Tuning a minibinder against the KEOPS complex Pcc1-like subunit

The binder covers a surface formed by two helices of the KEOPS complex Pcc1-like subunit and an adjoining loop. One helix offers mostly small or nonpolar side chains, while the other helix and the loop add polar and charged groups.

Target sequence: MPTFVHETTLAFSYSDSDRARIVGRSVRQEMGEIRGDRSTATVARDGETVTVTVGAADLVALRAGLNTWLSLVDVAERTAGCAGRATDSG

Starting binder, 94 residues: LGLQALFLLVEVLKELILSPKPSSHKNLQKAVKKARKAAMAGADGSSEDVLKMKKMANDLFDAMESAKTLDEVLEILNGFDVKKYRKIRRRAFR

Co-folded model of the target and the binder:
């Protein structure tokens, strides 16, 4: 059984794979570092799309985790000068 | 997020310099200023560890904003003690 019951995947698309790689590598560095024990995230990239899958023990933790990872991606995008779009596929 | 995101910002800046499509020095300085704004946003804590994080971040950004070339910025980023910063961050936000 997976550790967490609630899960959502966020997808962020970029104009080219170089920008997706920069954002993906940068946010991936925070896997396991950003709090807490009640949620987890994985980061993947397929071409020009970065996906962040957040899993959590309850809906409060899921919302908090989603907000945290959206903020991380936003910071990476703004710093890199990328324009990305977030989509909620959960 | 502010100071908690500093390591992410360092990685973004390194990747921008090392990209196959490298930024000009001017455009990198724009990214440095954006990163500084993001790192300092909402940095409200007054604990000793948060104040130390603020000092480390300010010293880093001051150095990068004073640099004249991409190579100088990269040297500054490579010299930043990420392990120390992460240790302080873990302690500050336990």
């Amino acid at each position: 059984m997976p550790t967490f019951v609630h899960e959502t995947t966020l997808a962020f698309s970029y104009s080219d794979s170089d920008r997706a790689r920069i954002v993906g590598r940068s946010v991936r560095q925070e896997m396991g570092e950003i709090r807490g024990d009640r949620s987890t995230a994985t980061v993947a990239r397929d071409g020009e799309t970065v996906t962040v899958t957040v899993g959590a023990a309850d809906l409060v933790a899921l919302r908090a985790g989603l907000n945290t990872w959206l903020s991380l991606v936003d910071v990476a995008e703004r710093t890199a000068g990328c324009a990305g779009r977030a989509t909620d596929s959960g | 997020l502010g100071l908690q995101a500093l390591f992410l910002l360092v990685e973004v800046l390194k990747e921008l310099i090392l990209s196959p499509k490298p930024s000009s020095h001017k455009n990198l300085q724009k990214a440095v200023k954006k990163a500084r704004k993001a790192a300092m946003a909402g940095a409200d804590g007054s604990s000793e560890d948060v104040l130390k994080m603020k000092k480390m971040a300010n010293d880093l950004f001051d150095a990068m904003e004073s640099a004249k070339t991409l190579d100088e910025v990269l040297e500054i980023l490579n010299g930043f003690d990420v392990k120390k910063y992460r240790k302080i961050r873990r302690r500050a936000f336990r």

The structures and binding effects described here, however plausible, are computed rather than measured. Each mutant is built from the best design so far, the incumbent, and compared with it. All mutations are in the binder, which initially lays its first helix along the target's helices and reaches the target's Glu30 and Glu33 with arginines from its fifth helix.

Lysine in place of Leu8, phenylalanine in place of Leu9 and glutamate in place of Ala35 make predicted binding weaker. Leu8 sits among the target's Ser26, Val27, Glu30, Leu72 and Ala76. Lysine gives up the nonpolar partners and forms a salt bridge with Glu30, while Phe9 loses the target's Val75. The binder shifts, and its Leu1 leaves the surface. Although Glu35 pairs with the target's Arg78, the new salt bridges apparently cannot repay the lost packing.

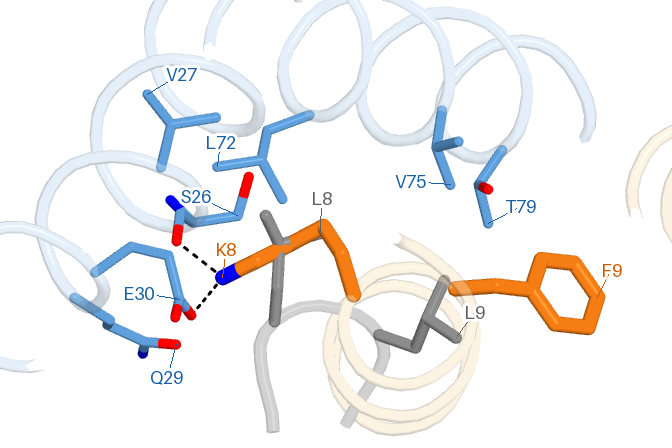
Lysine in place of Leu8 and phenylalanine in place of Leu9, with old side chains gray, new ones orange and target residues, including Glu30, Leu72 and Val75, blue. In every panel, a dashed line is a polar contact in that particular model; the discussion ignores those that don't recur across predictions.

If proline is put in place of Phe7, binding is predicted to be far poorer. Phe7, in the first helix, rests against the target's Gln29, and the mutant has no reliable bound structure. Proline removes the aromatic ring and a backbone hydrogen bond donor, either of which might matter in this sequence.

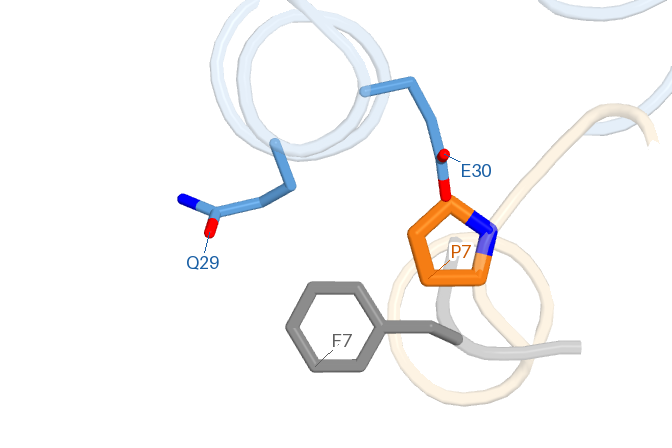
Proline in place of Phe7, overlaid on the incumbent's pose beside the target's Gln29 and Glu30.

The next mutant has leucine in place of Phe7, tyrosine in place of Val12 and asparagine in place of Lys21; modelled binding is greatly diminished. Lys21 lies in a loop without a steady partner, but Val12 fits against the target's Ala76, Thr79 and Ala80. Such small residues let helices approach closely, so tyrosine may be too bulky, though there is no dependable complex to confirm this.

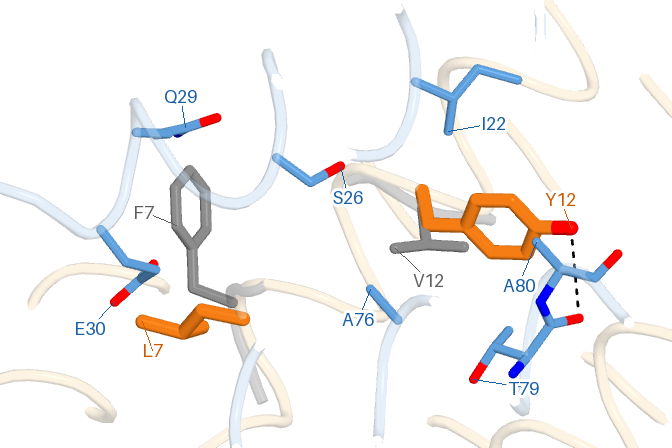
Tyrosine in place of Val12 and leucine in place of Phe7, with the target's Gln29, Ala76, Thr79 and Ala80.

With phenylalanine in place of Leu8, asparagine in place of Val12 and phenylalanine in place of Arg89, the binder is expected to show a large loss in affinity relative to the incumbent. Its placement becomes uncertain, and each mutation is a suspect. Position 8 gains a rigid ring, position 12 brings an amide to a largely nonpolar patch, and position 89 loses the charge that pairs with the target's Glu30 and Glu33.

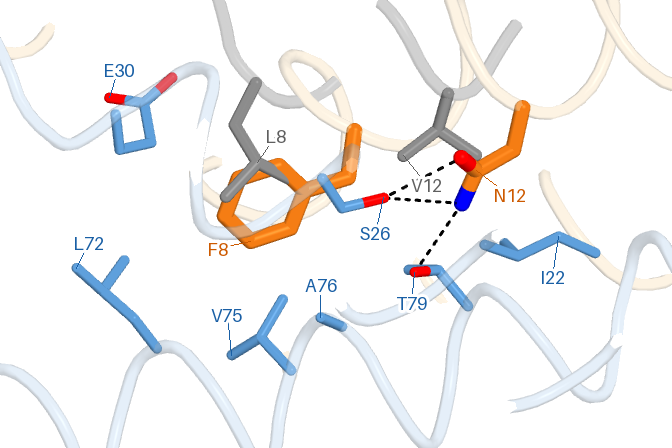
Phenylalanine in place of Leu8 and asparagine in place of Val12, near the target's Ser26, Leu72 and Ala76.

The predicted verdict on lysine in place of Arg89 is improved binding. This fifth-helix position keeps its salt bridge to the target's Glu30 but drops the one to Glu33, against which the binder's Arg86 also stops packing. A positive charge suits this acidic patch, yet the contacts do not explain why lysine does better. The Lys89 mutant becomes the incumbent.

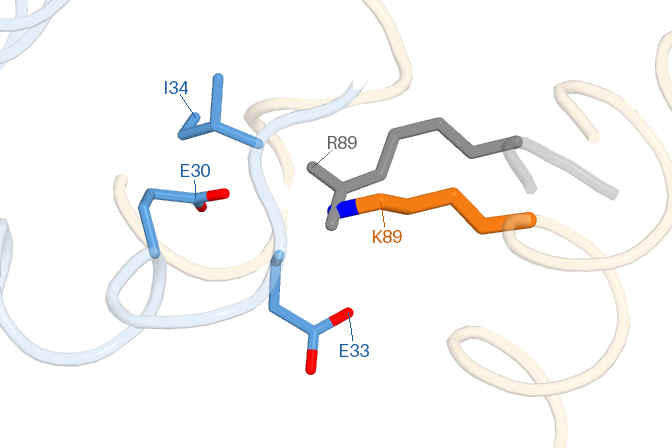
Lysine in place of Arg89, with the target's Glu30, Glu33 and Ile34.

As for glutamine in place of Glu11, tyrosine in place of Leu16 and asparagine in place of Lys89, the binder ends up binding far worse in the prediction. In the incumbent, Glu11 lies against the target's Arg25, Ser26 and Gln29, and Leu16 against its Ala80. The new contacts cannot be trusted, but neutral asparagine cannot keep the salt bridge to the target's Glu30, and tyrosine may crowd Ala80.

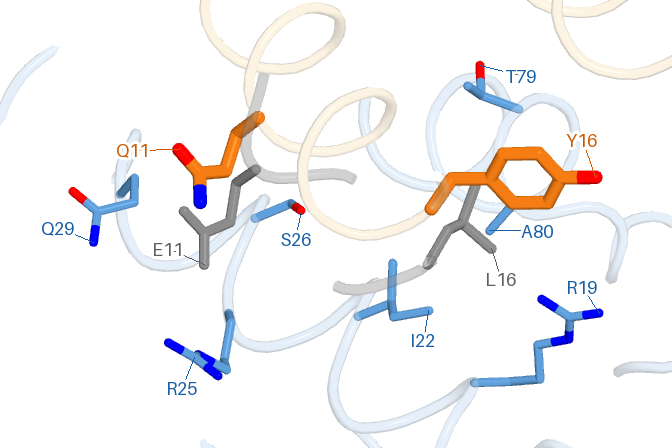
Glutamine in place of Glu11 and tyrosine in place of Leu16, near the target's Ile22, Arg25, Gln29 and Ala80.

Lysine in place of Leu8, isoleucine in place of Leu16 and arginine in place of Phe93 make computed binding much weaker. No convincing complex emerges. Phe93 only grazes the target's Arg35, where arginine could bring repulsion, and isoleucine changes the shape facing the target's Ala80. Lysine at position 8 again accompanies a loss, suggesting that a charge is unwelcome beside the target's Val27 and Leu72.

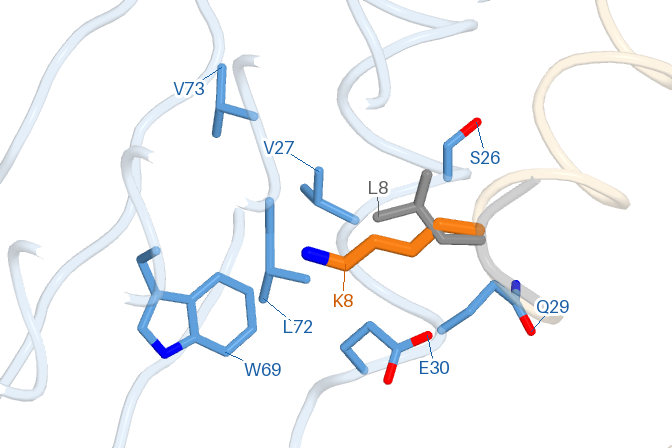
Lysine in place of Leu8, overlaid on the incumbent's pose near the target's Val27, Glu30 and Leu72.

If methionine is put in place of Glu15, binding is expected to be far poorer. Glu15 reaches from the first helix to form salt bridges with the target's Arg21 and Arg25 while touching its Ile22. Methionine offers similar reach without the charge, and the mutant cannot be placed reliably. Because this mutation stands alone, it is good evidence that the acid matters.

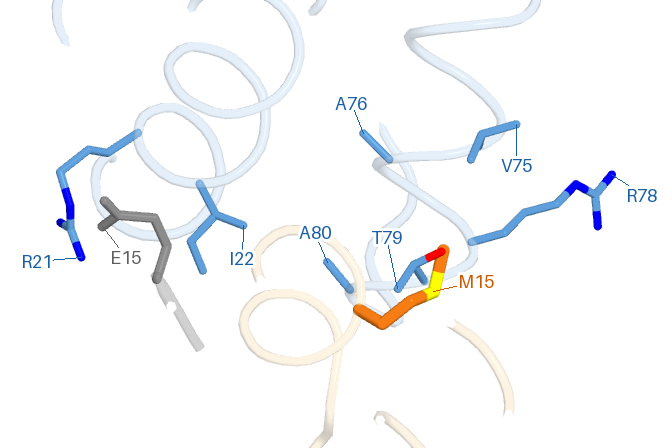
Methionine in place of Glu15, overlaid on the incumbent's pose with the target's Arg21, Ile22 and Thr79.

Another mutant carries asparagine in place of Ser19, lysine in place of Ala35 and valine in place of Arg90; predicted binding is sharply diminished. In the incumbent, Ser19 hydrogen bonds to the target's Asp18, Ala35 brushes its Thr79, and Arg90 sits near its like-charged Arg35. The mutant's arrangement is unresolved. It may lose the hydrogen bond, or Lys35 may repel the target's Arg78.

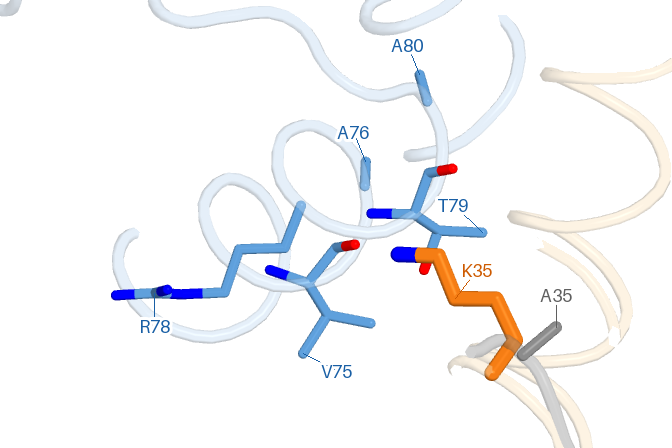
Lysine in place of Ala35, overlaid on the incumbent's pose near the target's Val75, Arg78 and Thr79.

With lysine in place of Glu11, leucine in place of Val12 and lysine in place of Arg86, the binder shows a modelled loss in affinity relative to the incumbent. Lys11 keeps the same neighbours despite its reversed charge, and Leu12 retains valine's contacts while adding the target's Ile22. Lys86, however, loses the salt bridge to the target's Glu33. Its shorter reach is a plausible cause, though lysine at position 11 may also sit poorly beside the target's Arg25.

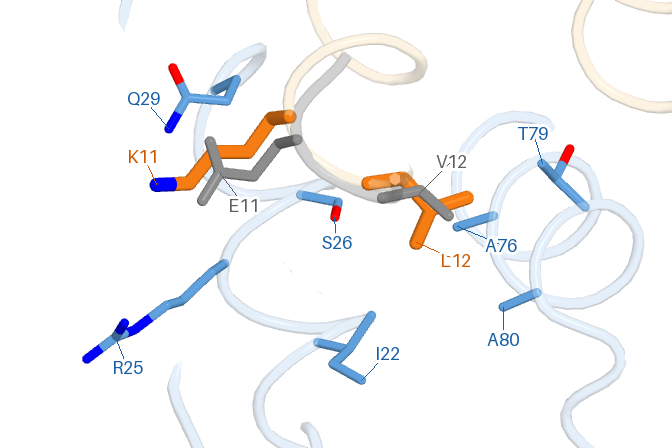
Leucine in place of Val12 and lysine in place of Glu11, with the target's Ile22, Arg25, Ser26 and Thr79.

The computed verdict on leucine in place of Ala5, isoleucine in place of Val10 and serine in place of Arg90 is reduced binding. Leu5 gains contact with the target's Val75, while Ile10 and Ser90 find no steady partner. Elsewhere, the binder's Leu1 leaves the target's Ser71 and Leu72, and Lys89 loses its bridge to the target's Glu30. A local gain seems to be outweighed by losses at unmutated positions.

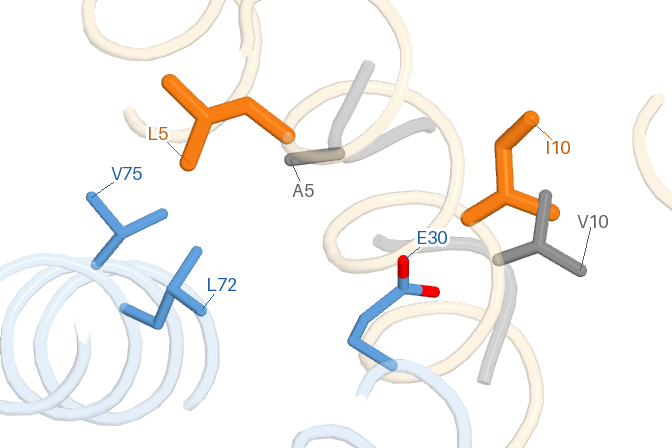
Leucine in place of Ala5 and isoleucine in place of Val10, with the target's Glu30, Leu72 and Val75.

As for proline in place of Phe7, methionine in place of Lys34 and arginine in place of Lys89, the binder ends up with better predicted binding. In the second helix, Lys34 hardly reaches the target's Arg78, whereas the flexible, nonpolar methionine settles against its Thr79 and Cys82. The binder's Leu16 and Asn27 gain contact with the target's Ala83. Arg89 maintains the bridge to the target's Glu30, which Pro7 only skims. All three mutations pass into the new incumbent.

With Arg89 restored, this design differs from the earlier lone proline mutant only by Met34. Methionine therefore accounts for the difference between those two, although whether proline itself now helps remains unknown.

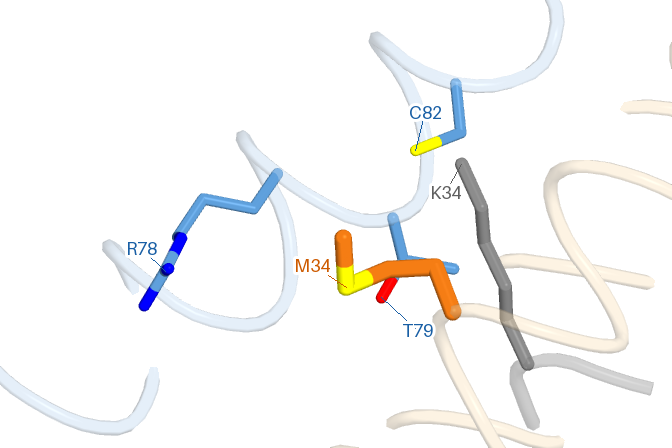
Methionine in place of Lys34, with the target's Arg78, Thr79 and Cys82.

Valine in place of Glu15, asparagine in place of Lys21 and tyrosine in place of Ala35 make modelled binding much weaker. Val15 still touches the target's Ile22 but cannot pair with its Arg21 and Arg25. The binder's Asn21 stays unengaged, and Tyr35 meets the target's Val75 as Leu9 loses it. Together with the methionine result at position 15, this points to the missing negative charge.

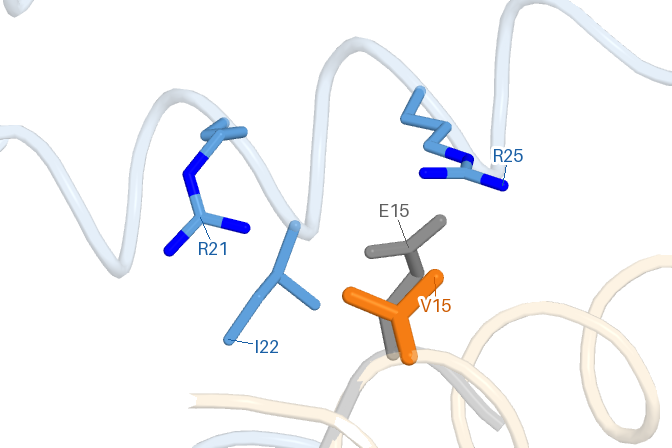
Valine in place of Glu15, with the target's Arg21, Ile22 and Arg25.

If isoleucine is put in place of Leu1, phenylalanine in place of Leu9 and valine in place of Met34, binding is predicted to be far poorer. Ile1 preserves contact with the target's Ser71 and Leu72. Phe9 and Val34, however, each lose the target's Thr79, keeping only its Val75 and Cys82 respectively, and the binder's Leu16 parts from the target's Ile22. Thinner packing around Thr79 may explain the loss.

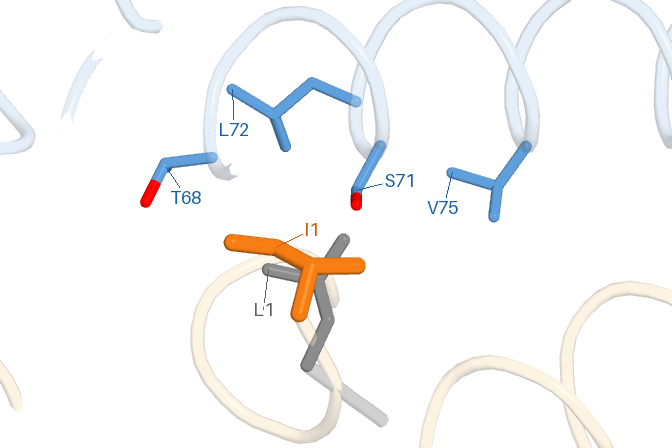
Isoleucine in place of Leu1, with the target's Thr68, Ser71, Leu72 and Val75.

The next mutant has alanine in place of Leu8, alanine in place of Ser23 and glutamine in place of Arg86; computed binding is diminished. Ala8 still touches the target's Ser26 and Leu72 but falls short of its Val27 and Ala76. Gln86 stays against the target's Glu33 while losing the salt bridge to Glu30 and the hydrogen bond to the Gln29 backbone. Little changes at position 23, so the other two mutations are the likelier causes.

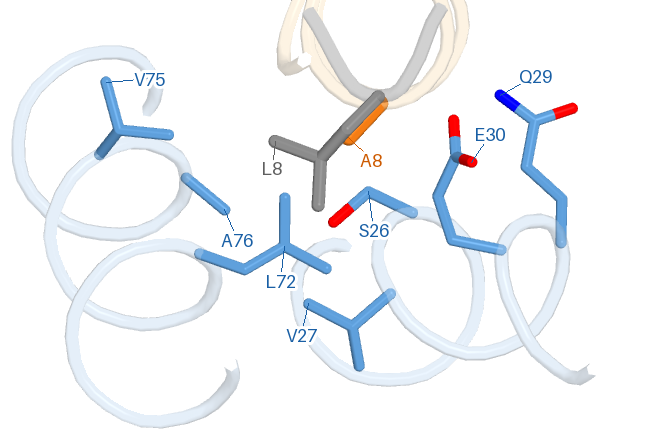
Alanine in place of Leu8, with the target's Ser26, Val27, Leu72 and Ala76.

With phenylalanine in place of Pro7, phenylalanine in place of Leu8 and arginine in place of Met34, the binder is expected to show a large loss in affinity relative to the incumbent. There is no trustworthy complex to inspect. A ring may not fit leucine's niche between the target helices, and arginine puts a charge where methionine lies against the target's Thr79 and Cys82.

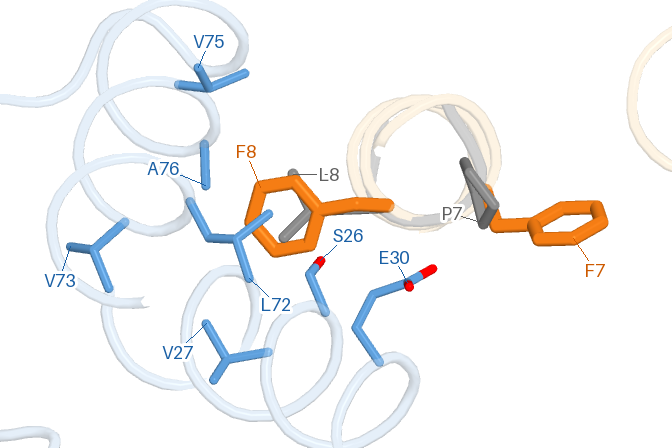
Phenylalanine in place of both Leu8 and Pro7, near the target's Val27, Glu30, Leu72 and Ala76.

The predicted verdict on isoleucine in place of Leu13, proline in place of Ser23 and isoleucine in place of Ala38 is improved binding. Ala38, in the second helix, scarcely reaches the target's Val75, whereas isoleucine lies against both Val75 and Arg78. In the binder's loop, Pro23 turns a glancing contact with the target's Ala83 into packing. Position 13 and Met34 lose touch with the target's Thr79, and Leu8 with its Ala76. Added nonpolar contact at the rim plausibly outweighs these losses, though no mutation can be credited alone. All three are kept.

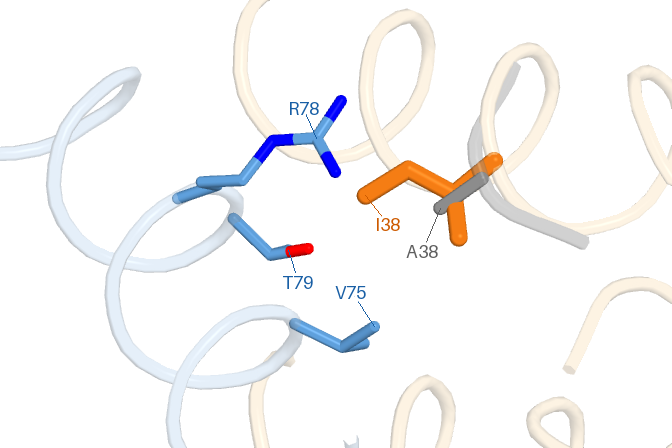
Isoleucine in place of Ala38, with the target's Val75, Arg78 and Thr79.

This mutant is the best design overall and is predicted to bind far better than the start, from which it differs by Pro7, Ile13, Pro23, Met34 and Ile38.

Final sequence: LGLQALPLLVEVIKELILSPKPPSHKNLQKAVKMARKIAMAGADGSSEDVLKMKKMANDLFDAMESAKTLDEVLEILNGFDVKKYRKIRRRAFR

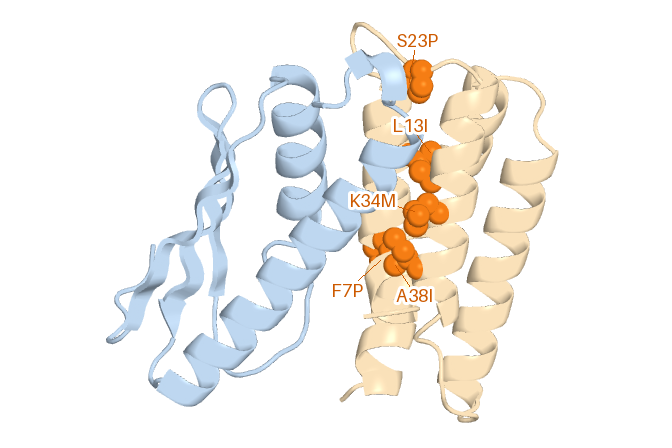
The whole final complex, with the target pale blue, the binder pale orange and side chains that differ from the start as orange spheres.

Against this target, the predictions favor an aliphatic core on the binder's first helix: Leu8 between the target's Val27 and Leu72, and Leu9, Val12 and Leu16 along the target helix from Val75 to Ala83, with Leu1 beside the target's Ser71 and Leu72. They also favor extending that core with nonpolar side chains, most clearly Met34 against the target's Cys82, and probably Pro23 and Ile38 against its Ala83 and Val75. Around the core they prefer complementary charge, with glutamate at binder position 15 facing the target's Arg25, and arginine at 86 and lysine or arginine at 89 facing its Glu30 and Glu33.

The clearest change to avoid is removing the acid at binder position 15. On the weaker evidence of combined mutations, the predictions also disfavor charged, aromatic or very small residues at 8, aromatic rings at 9, 12 and 16, an amide at 12, and neutral replacements for the basic residues at 86, 89 and 90.